# Designing a minibinder against an NlpC/P60 family peptidase

The target is a putative phage cell wall peptidase of the NlpC/P60 family, from Alphaproteobacteria.

Target sequence: MSDDAFRLAIAPRPCFARQGEESPPAGAVSRARIVAEARAWLGTPYLHQASAKGAGTDCLGLIRGVWRALYGAEPEIVPPYTPDWNERAWLAGPRREPLLEAARRHMAERAPAAAAPGDALVFRVVCDGPAKHCGILSAPDRFIHAYAGRAVIESRLTRWWRERIAGAFAFPGTEEEE

Starting binder: SKEEEERLIQEAQEIIRSLQEDIVENYGSDLFDFIVSQVKEYIKQIKNISSDPEVWKQLEEYEEFVRQKEQEVAEAQ

The two are predicted to dock like this:
């Protein structure tokens, strides 16, 4: 028996609902419902690695919380991580994009210009760094996110932010805009 | 390893310098606050990796830069 077989036997299983179902049918998830859920998180205090509406969240925790509200489970088990986890992965070997990779495994990627309310946005804040910030587009010119020093807030999606979108992602089964 | 830690520190310092340029170009409460929070997070990352006095001296300079810009914004309001 190889070391790989041993590791697979003890590794957390990926979320079956997403892997085994291939994706919810188109139109099964309302964009208005996604935005309403994200808005219900407004004011949730920032807390690293947390995902508890009203109690604490980070930027990824917000996406995870909306996911749980839509589907009842998260797309994969999130292991404990330090604030520099993405940077360590980025520098440890081939440049890795753990957040973009997870989004691509579980969501339908859209061109940034085609992003619509209800889509998740992933940002690369610094051009030579990993894309590690994220939020949810709440209106054509606004998005909901969390960062250290602030609670979950809604910010204007200015040119500065638009230029730094590394990917836009529709939640599975999301209706097409108009 | 020690080489990996030195690369992480160098990369984080380069990121901080890039964000310092963004601070100068983007006075405004929403964006300014976000960029400042990112600089502070990278400073914390370096502190968790290194105890080198020369690195910590550089971190003090970054912290002073942020403090000065925060004061300038507060005085402008």
């Amino acid at each position: 028996m190889s070391d790989d077989a041993f590791r697979l036997a003890i590794a957390p299983r990926p979320c079956f609902a997403r892997q085994g179902e291939e994706s919810p049918p188109a139109g099964a998830v309302s964009r208005a419902r996604i935005v309403a859920e994200a808005r219900a998180w407004l004011g949730t205090p920032y807390l690293h690695q947390a995902s508890a509406k009203g109690a604490g969240t980070d930027c990824l925790g917000l996406i995870r919380g909306v996911w749980r509200a839509l589907y009842g489970a998260e797309p994969e088990i999130v292991p404990p991580y330090t604030p520099d986890w993405n940077e360590r992965a980025w520098l440890a070997g081939p440049r890795r994009e753990p957040l973009l990779e997870a989004a691509r495994r579980h969501m339908a990627e859209r061109a940034p210009a085609a992003a619509a309310p209800g889509d998740a946005l992933v940002f690369r804040v610094v051009c030579d760094g990993p894309a590690k910030h994220c939020g949810i587009l709440s209106a054509p010119d606004r998005f909901i996110h969390a960062y250290a020093g602030r609670a979950v807030i809604e910010s204007r999606l200015t040119r500065w932010w638009r230029e730094r979108i590394a990917g836009a992602f529709a939640f599975p089964g999301t209706e097409e805009e108009e | 390893s020690k080489e990996e830690e030195e690369r992480l520190i160098q990369e984080a310092q380069e990121i901080i310098r890039s964000l310092q340029e963004d601070i100068v170009e983007n006075y405004g409460s929403d964006l300014f606050d976000f960029i400042v929070s990112q600089v502070k997070e990278y400073i914390k990352q370096i502190k968790n990796i290194s105890s080198d006095p020369e690195v910590w001296k550089q971190l003090e300079e970054y912290e002073e830069f942020v403090r000065q810009k925060e004061q300038e914004v507060a005085e402008a309001q």

The structures and binding effects described here may be plausible, but all are computed rather than measured.

## Helix 2 of the binder

Would the Y42F mutation hurt the binder's grip on the target?

Prediction: Yes, it would weaken binding. On binder helix 2, Y42 rests against the target's E87 and hydrogen-bonds to it. Phenylalanine keeps the packing but lacks the hydroxyl, so the lost bond is the likely cost. The starting design remains the parent, the best design so far.

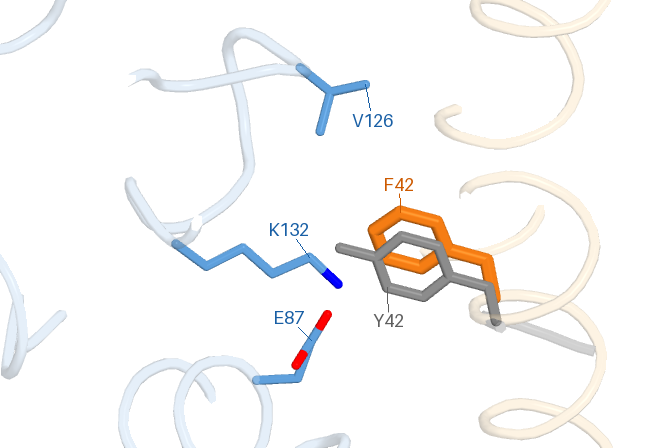
Y42F, with the old side chain in gray, the new one in orange and target residues E87, V126 and K132 in blue. The close-ups each come from a single predicted structure, whose polar contacts are dashed; the text counts only contacts that most of the models share.

If you tried F34V and Y42F together, what outcome would you anticipate?

Prediction: A steep decline. In the parent, F34 on helix 2 sits among the target's V125, H133, Y147, W160 and W161. Valine is probably too small for this aromatic pocket, but the design cannot be placed reliably on the target, and it also lacks the Y42 hydroxyl. Neither mutation is kept.

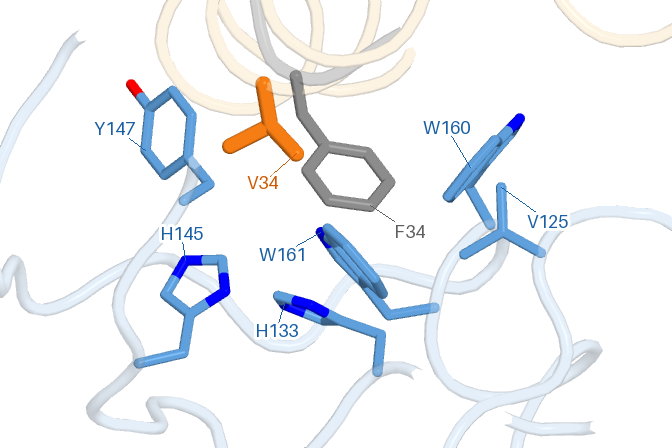
F34V among target residues V125, H133, Y147, W160 and W161.

Could you say whether Q45M is likely to hurt the interaction?

Prediction: No, it should help. Q45 on helix 2 touches the target's D84, while methionine also reaches E87, perhaps lying along the carbon portions of these acidic side chains. Binder S37 also gains a hydrogen bond to the backbone of target A148. This design becomes the parent.

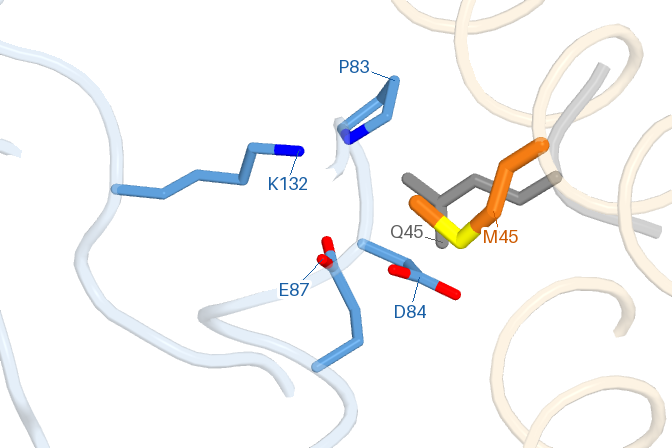
Q45M beside target residues P83, D84, E87 and K132.

## The rim and center of the interface

True or false: compared with the parent, R7S changes binding very little.

Prediction: True. Arginine and serine at this helix 1 position both only graze the target's L91, so there seems little to lose. The parent keeps R7.

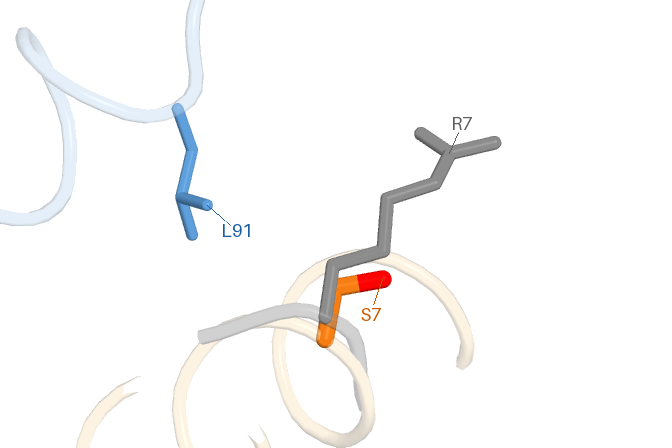
R7S near target residue L91.

Would I49V loosen the binder's hold?

Prediction: No, binding should hold steady. I49 on helix 2 makes only glancing contact with the target's D84 and R88, and the smaller valine does the same. I49 stays.

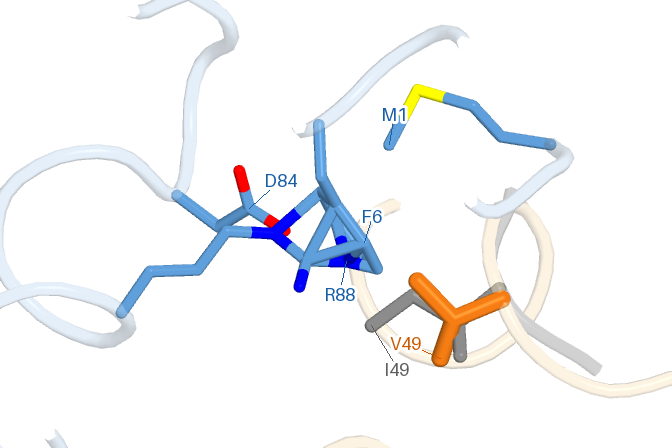
I49V near target residues D84 and R88.

What would you expect from combining L8K and F34L?

Prediction: A large decline. In the parent, L8 on helix 1 lies against the target's D84, E87, R88 and L91, while F34 fills the aromatic pocket. The new design has no dependable bound structure. Either the charge at position 8 or the missing ring at 34 could be responsible, and both mutations are dropped.

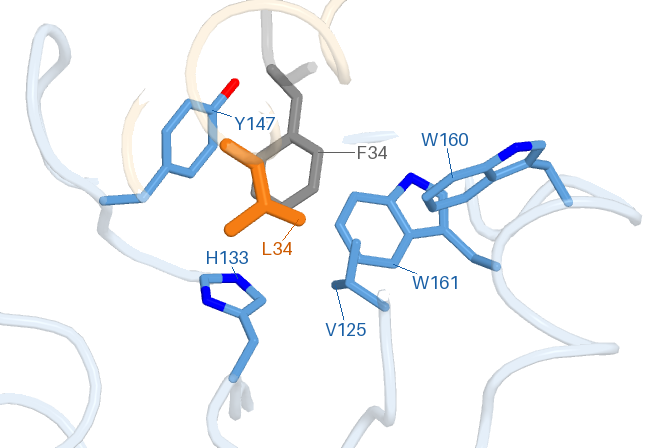
F34L among target residues V125, H133, Y147, W160 and W161.

Is pairing L19Y with F34L likely to hurt the interaction?

Prediction: Yes, it likely hurts it badly. L19 on helix 1 meets the target's V126, where tyrosine may be too bulky, though the new contacts cannot be modelled with confidence. Every severe loss so far replaces F34, which implicates its ring without isolating it. The parent is unchanged.

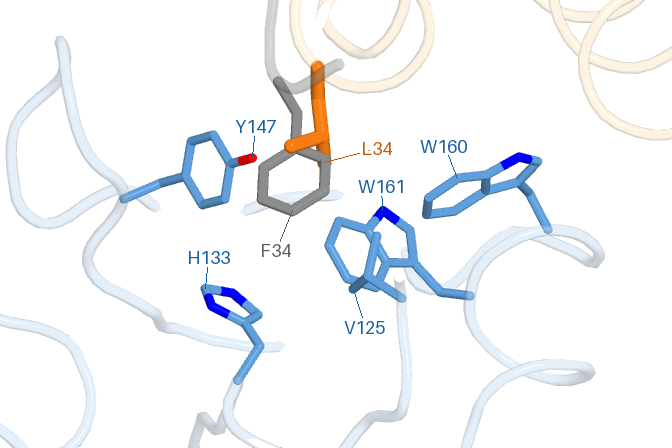
F34L with target residues H133, Y147, W160 and W161.

## Around the target's V126 and D84

True or false: I15M makes very little difference to binding.

Prediction: False; binding improves. I15 on helix 1 contacts V126 in a target loop. Methionine keeps that contact and extends to G129, suggesting that a longer, flexible hydrophobic chain follows the loop better. I15M is carried forward.

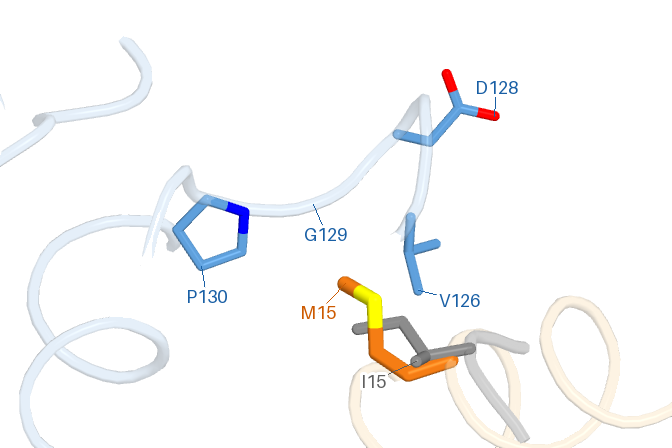
I15M beside target residues V126, D128, G129 and P130.

Would L8Y weaken the binder's grip?

Prediction: No, binding should stay level. Tyrosine keeps leucine's contact with the target's L91 but trades E87 and R88 for packing and a hydrogen bond with D84. Binder M15 also loses touch with target G129. The gains and losses may cancel, and L8 stays.

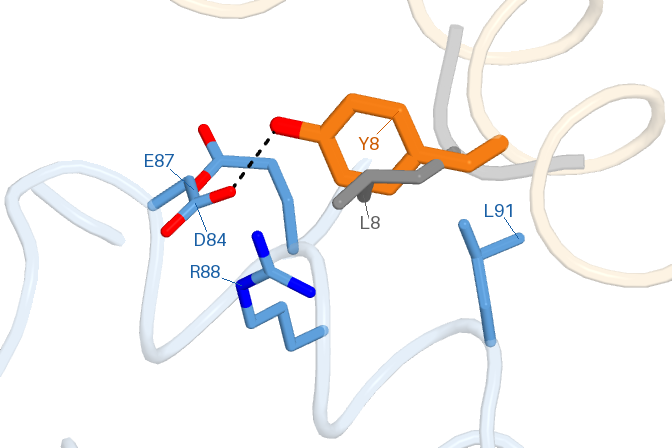
L8Y beside target residues D84, E87, R88 and L91.

If you tried M45Q in this parent, what would you anticipate?

Prediction: Essentially no change. Restoring glutamine keeps the contact with target D84 and gives up E87. The contacts do not explain why methionine's earlier advantage is absent here. The parent retains M45.

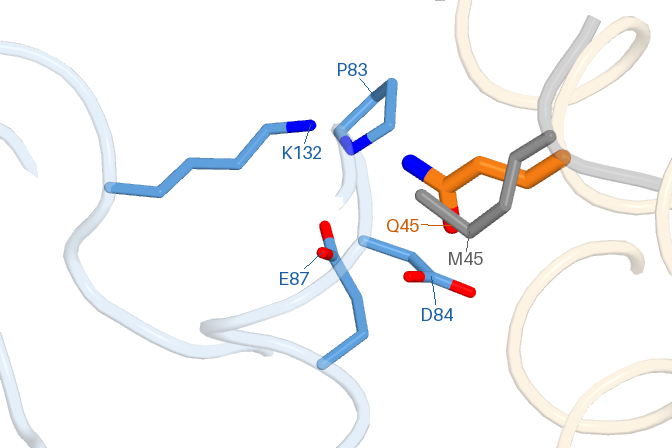
M45Q beside target residues P83, D84, E87 and K132.

## Around the target's W160 and L91

Could you tell whether L31R is likely to harm binding?

Prediction: No, the interaction probably stays the same. L31 on helix 2 leans on the target's W160 and W161, whereas arginine touches only W160. Elsewhere, binder Y42 gains a hydrogen bond to target K132 and binder S37 loses its bond to A148, possibly an even exchange. The mutation is not kept.

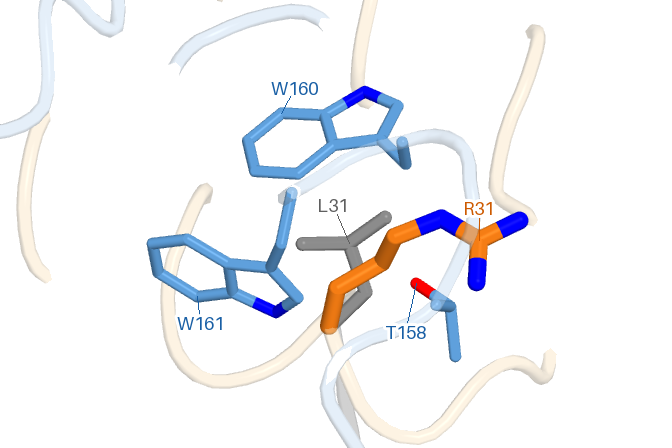
L31R beside target residues T158, W160 and W161.

True or false: E11F together with L31P changes binding very little.

Prediction: False; binding improves. On helix 1, E11 touches the target's L91, while phenylalanine spreads across E87, W90, L91 and P130, a largely nonpolar patch suited to a ring. Proline at 31 keeps target W160 but loses W161. Binder N26 and D30 pick up target W160 and T158, respectively, and M15 loses G129. F11 is a plausible source of the gain, but neither mutation is tested alone. Both enter the parent.

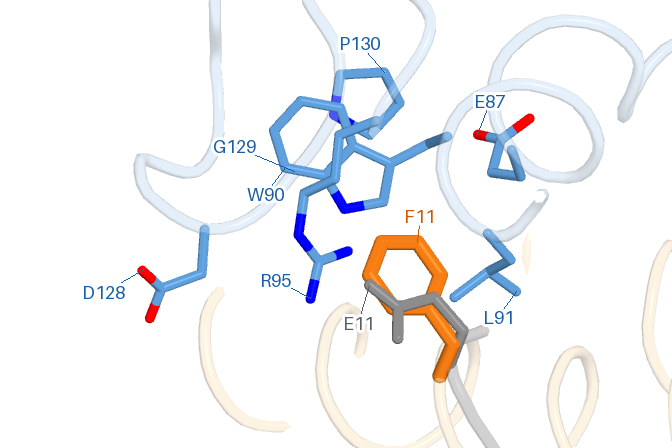
E11F among target residues E87, W90, L91 and P130.

Would P31M hurt the binder's grip?

Prediction: No, it would improve it. Methionine reaches the target's T158 and W161 as well as the W160 that proline touches, and it generally suits a helix. This apparently outweighs losing the new N26 and D30 packing and the hydrogen bond from binder S37 to target A148. P31M is carried forward.

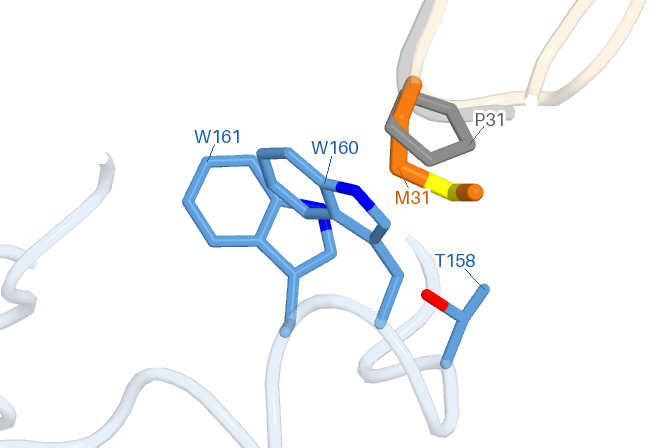
P31M beside target residues T158, W160 and W161.

What outcome would you expect from R7E?

Prediction: Essentially no change. Glutamate settles against the target's L91, which arginine only brushes. As with serine, the result suggests that charge matters little here. R7 stays.

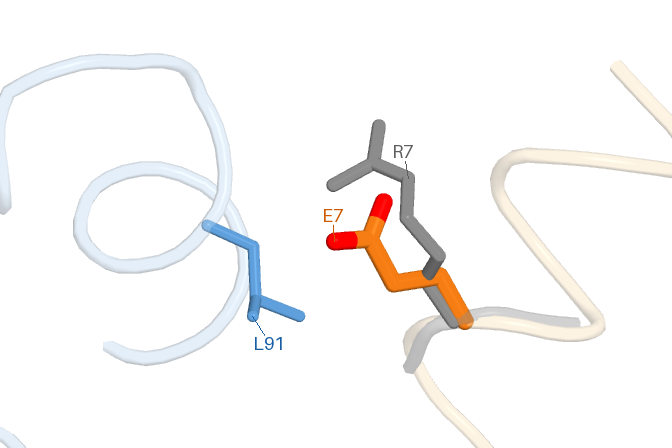
R7E near target residue L91.

## From the target's Y147 to D84

Are F34M and M45N together likely to hurt the interaction?

Prediction: Yes, they likely hurt it. Methionine at 34 keeps the target's H133, Y147 and W161 but loses V125 and W160. The short asparagine at 45 merely skims target P83 and D84, giving up methionine's packing on D84 and E87. Binder L8 gains target E87 and S37 regains its bond to A148, apparently too little to compensate. Either mutation could contribute, and neither is kept.

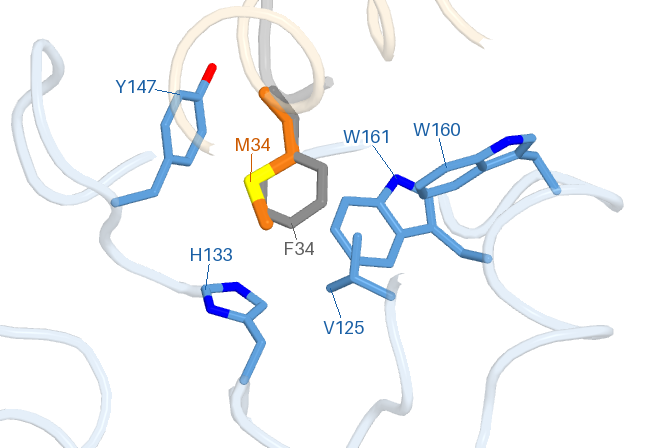
F34M among target residues V125, H133, Y147, W160 and W161.

True or false: compared with the parent, L8I changes binding very little.

Prediction: True. Isoleucine loses leucine's contact with the target's D84 but keeps R88 and L91, which seems sufficient. The parent keeps L8.

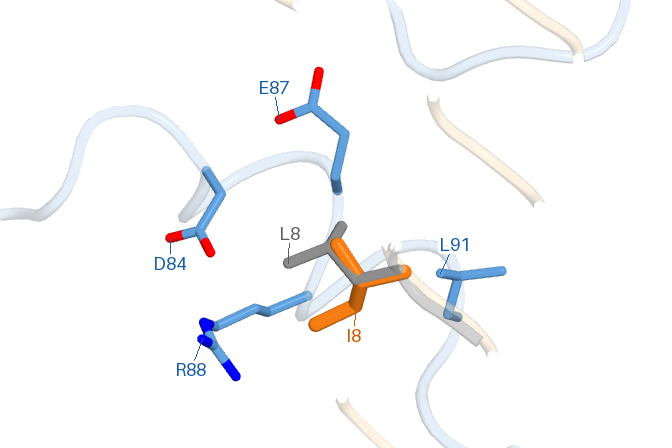
L8I beside target residues D84, E87, R88 and L91.

Would S37R weaken the binder's hold?

Prediction: No, binding should hold steady. On helix 2, arginine keeps serine's contact with target Y147 and adds G149, while binder D33 gains a hydrogen bond to Y147. Repulsion from the target's nearby R150 may offset these gains. S37 stays.

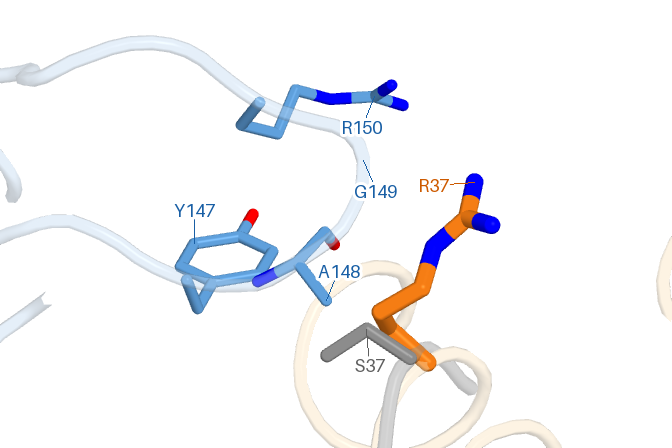
S37R beside target residues Y147, A148, G149 and R150.

If you tried M45Q with F11 and M31 now in place, what would you anticipate?

Prediction: Essentially no change. Glutamine again keeps target D84 and loses E87, which binder L8 now touches, perhaps in compensation. M45 is retained.

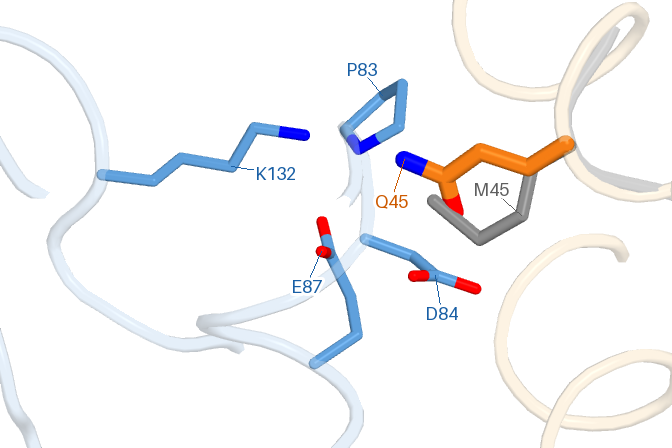
M45Q near target residues P83, D84, E87 and K132.

## The whole interface

The best design carries E11F, I15M, L31M and Q45M, and is predicted to bind far better than the start.

Final binder: SKEEEERLIQFAQEMIRSLQEDIVENYGSDMFDFIVSQVKEYIKMIKNISSDPEVWKQLEEYEEFVRQKEQEVAEAQ

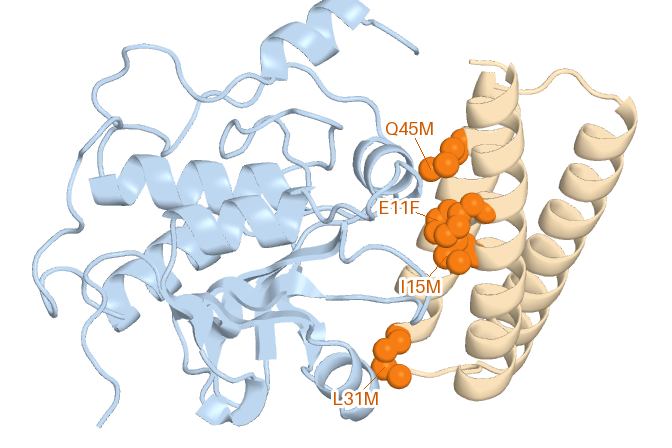
The final complex, with the target in pale blue, the binder in pale orange and the side chains that differ from the start as orange spheres.

The predictions favor phenylalanine at binder position 34, in the pocket lined by the target's V125, H133, Y147, W160 and W161, and tyrosine at 42 to hydrogen-bond with target E87. They also favor flexible hydrophobic side chains nearby: methionine over isoleucine at 15, against target V126, and over proline at 31, against W160 and W161. A ring at 11, facing target W90 and L91, looks useful, though its effect is not isolated. Around this core, binder E4, D22, D30 and D33 form modelled salt bridges with target R88, R164, R156 and R150, respectively, but their importance is untested.

Binder positions 7, 8, 37 and 49 tolerate the single mutations tried, and methionine at 45 is preferred to glutamine only in the starting background. The predictions argue against removing the Y42 hydroxyl and, above all, against replacing F34 with a nonaromatic side chain: every such design fares worse, although each also carries a second mutation.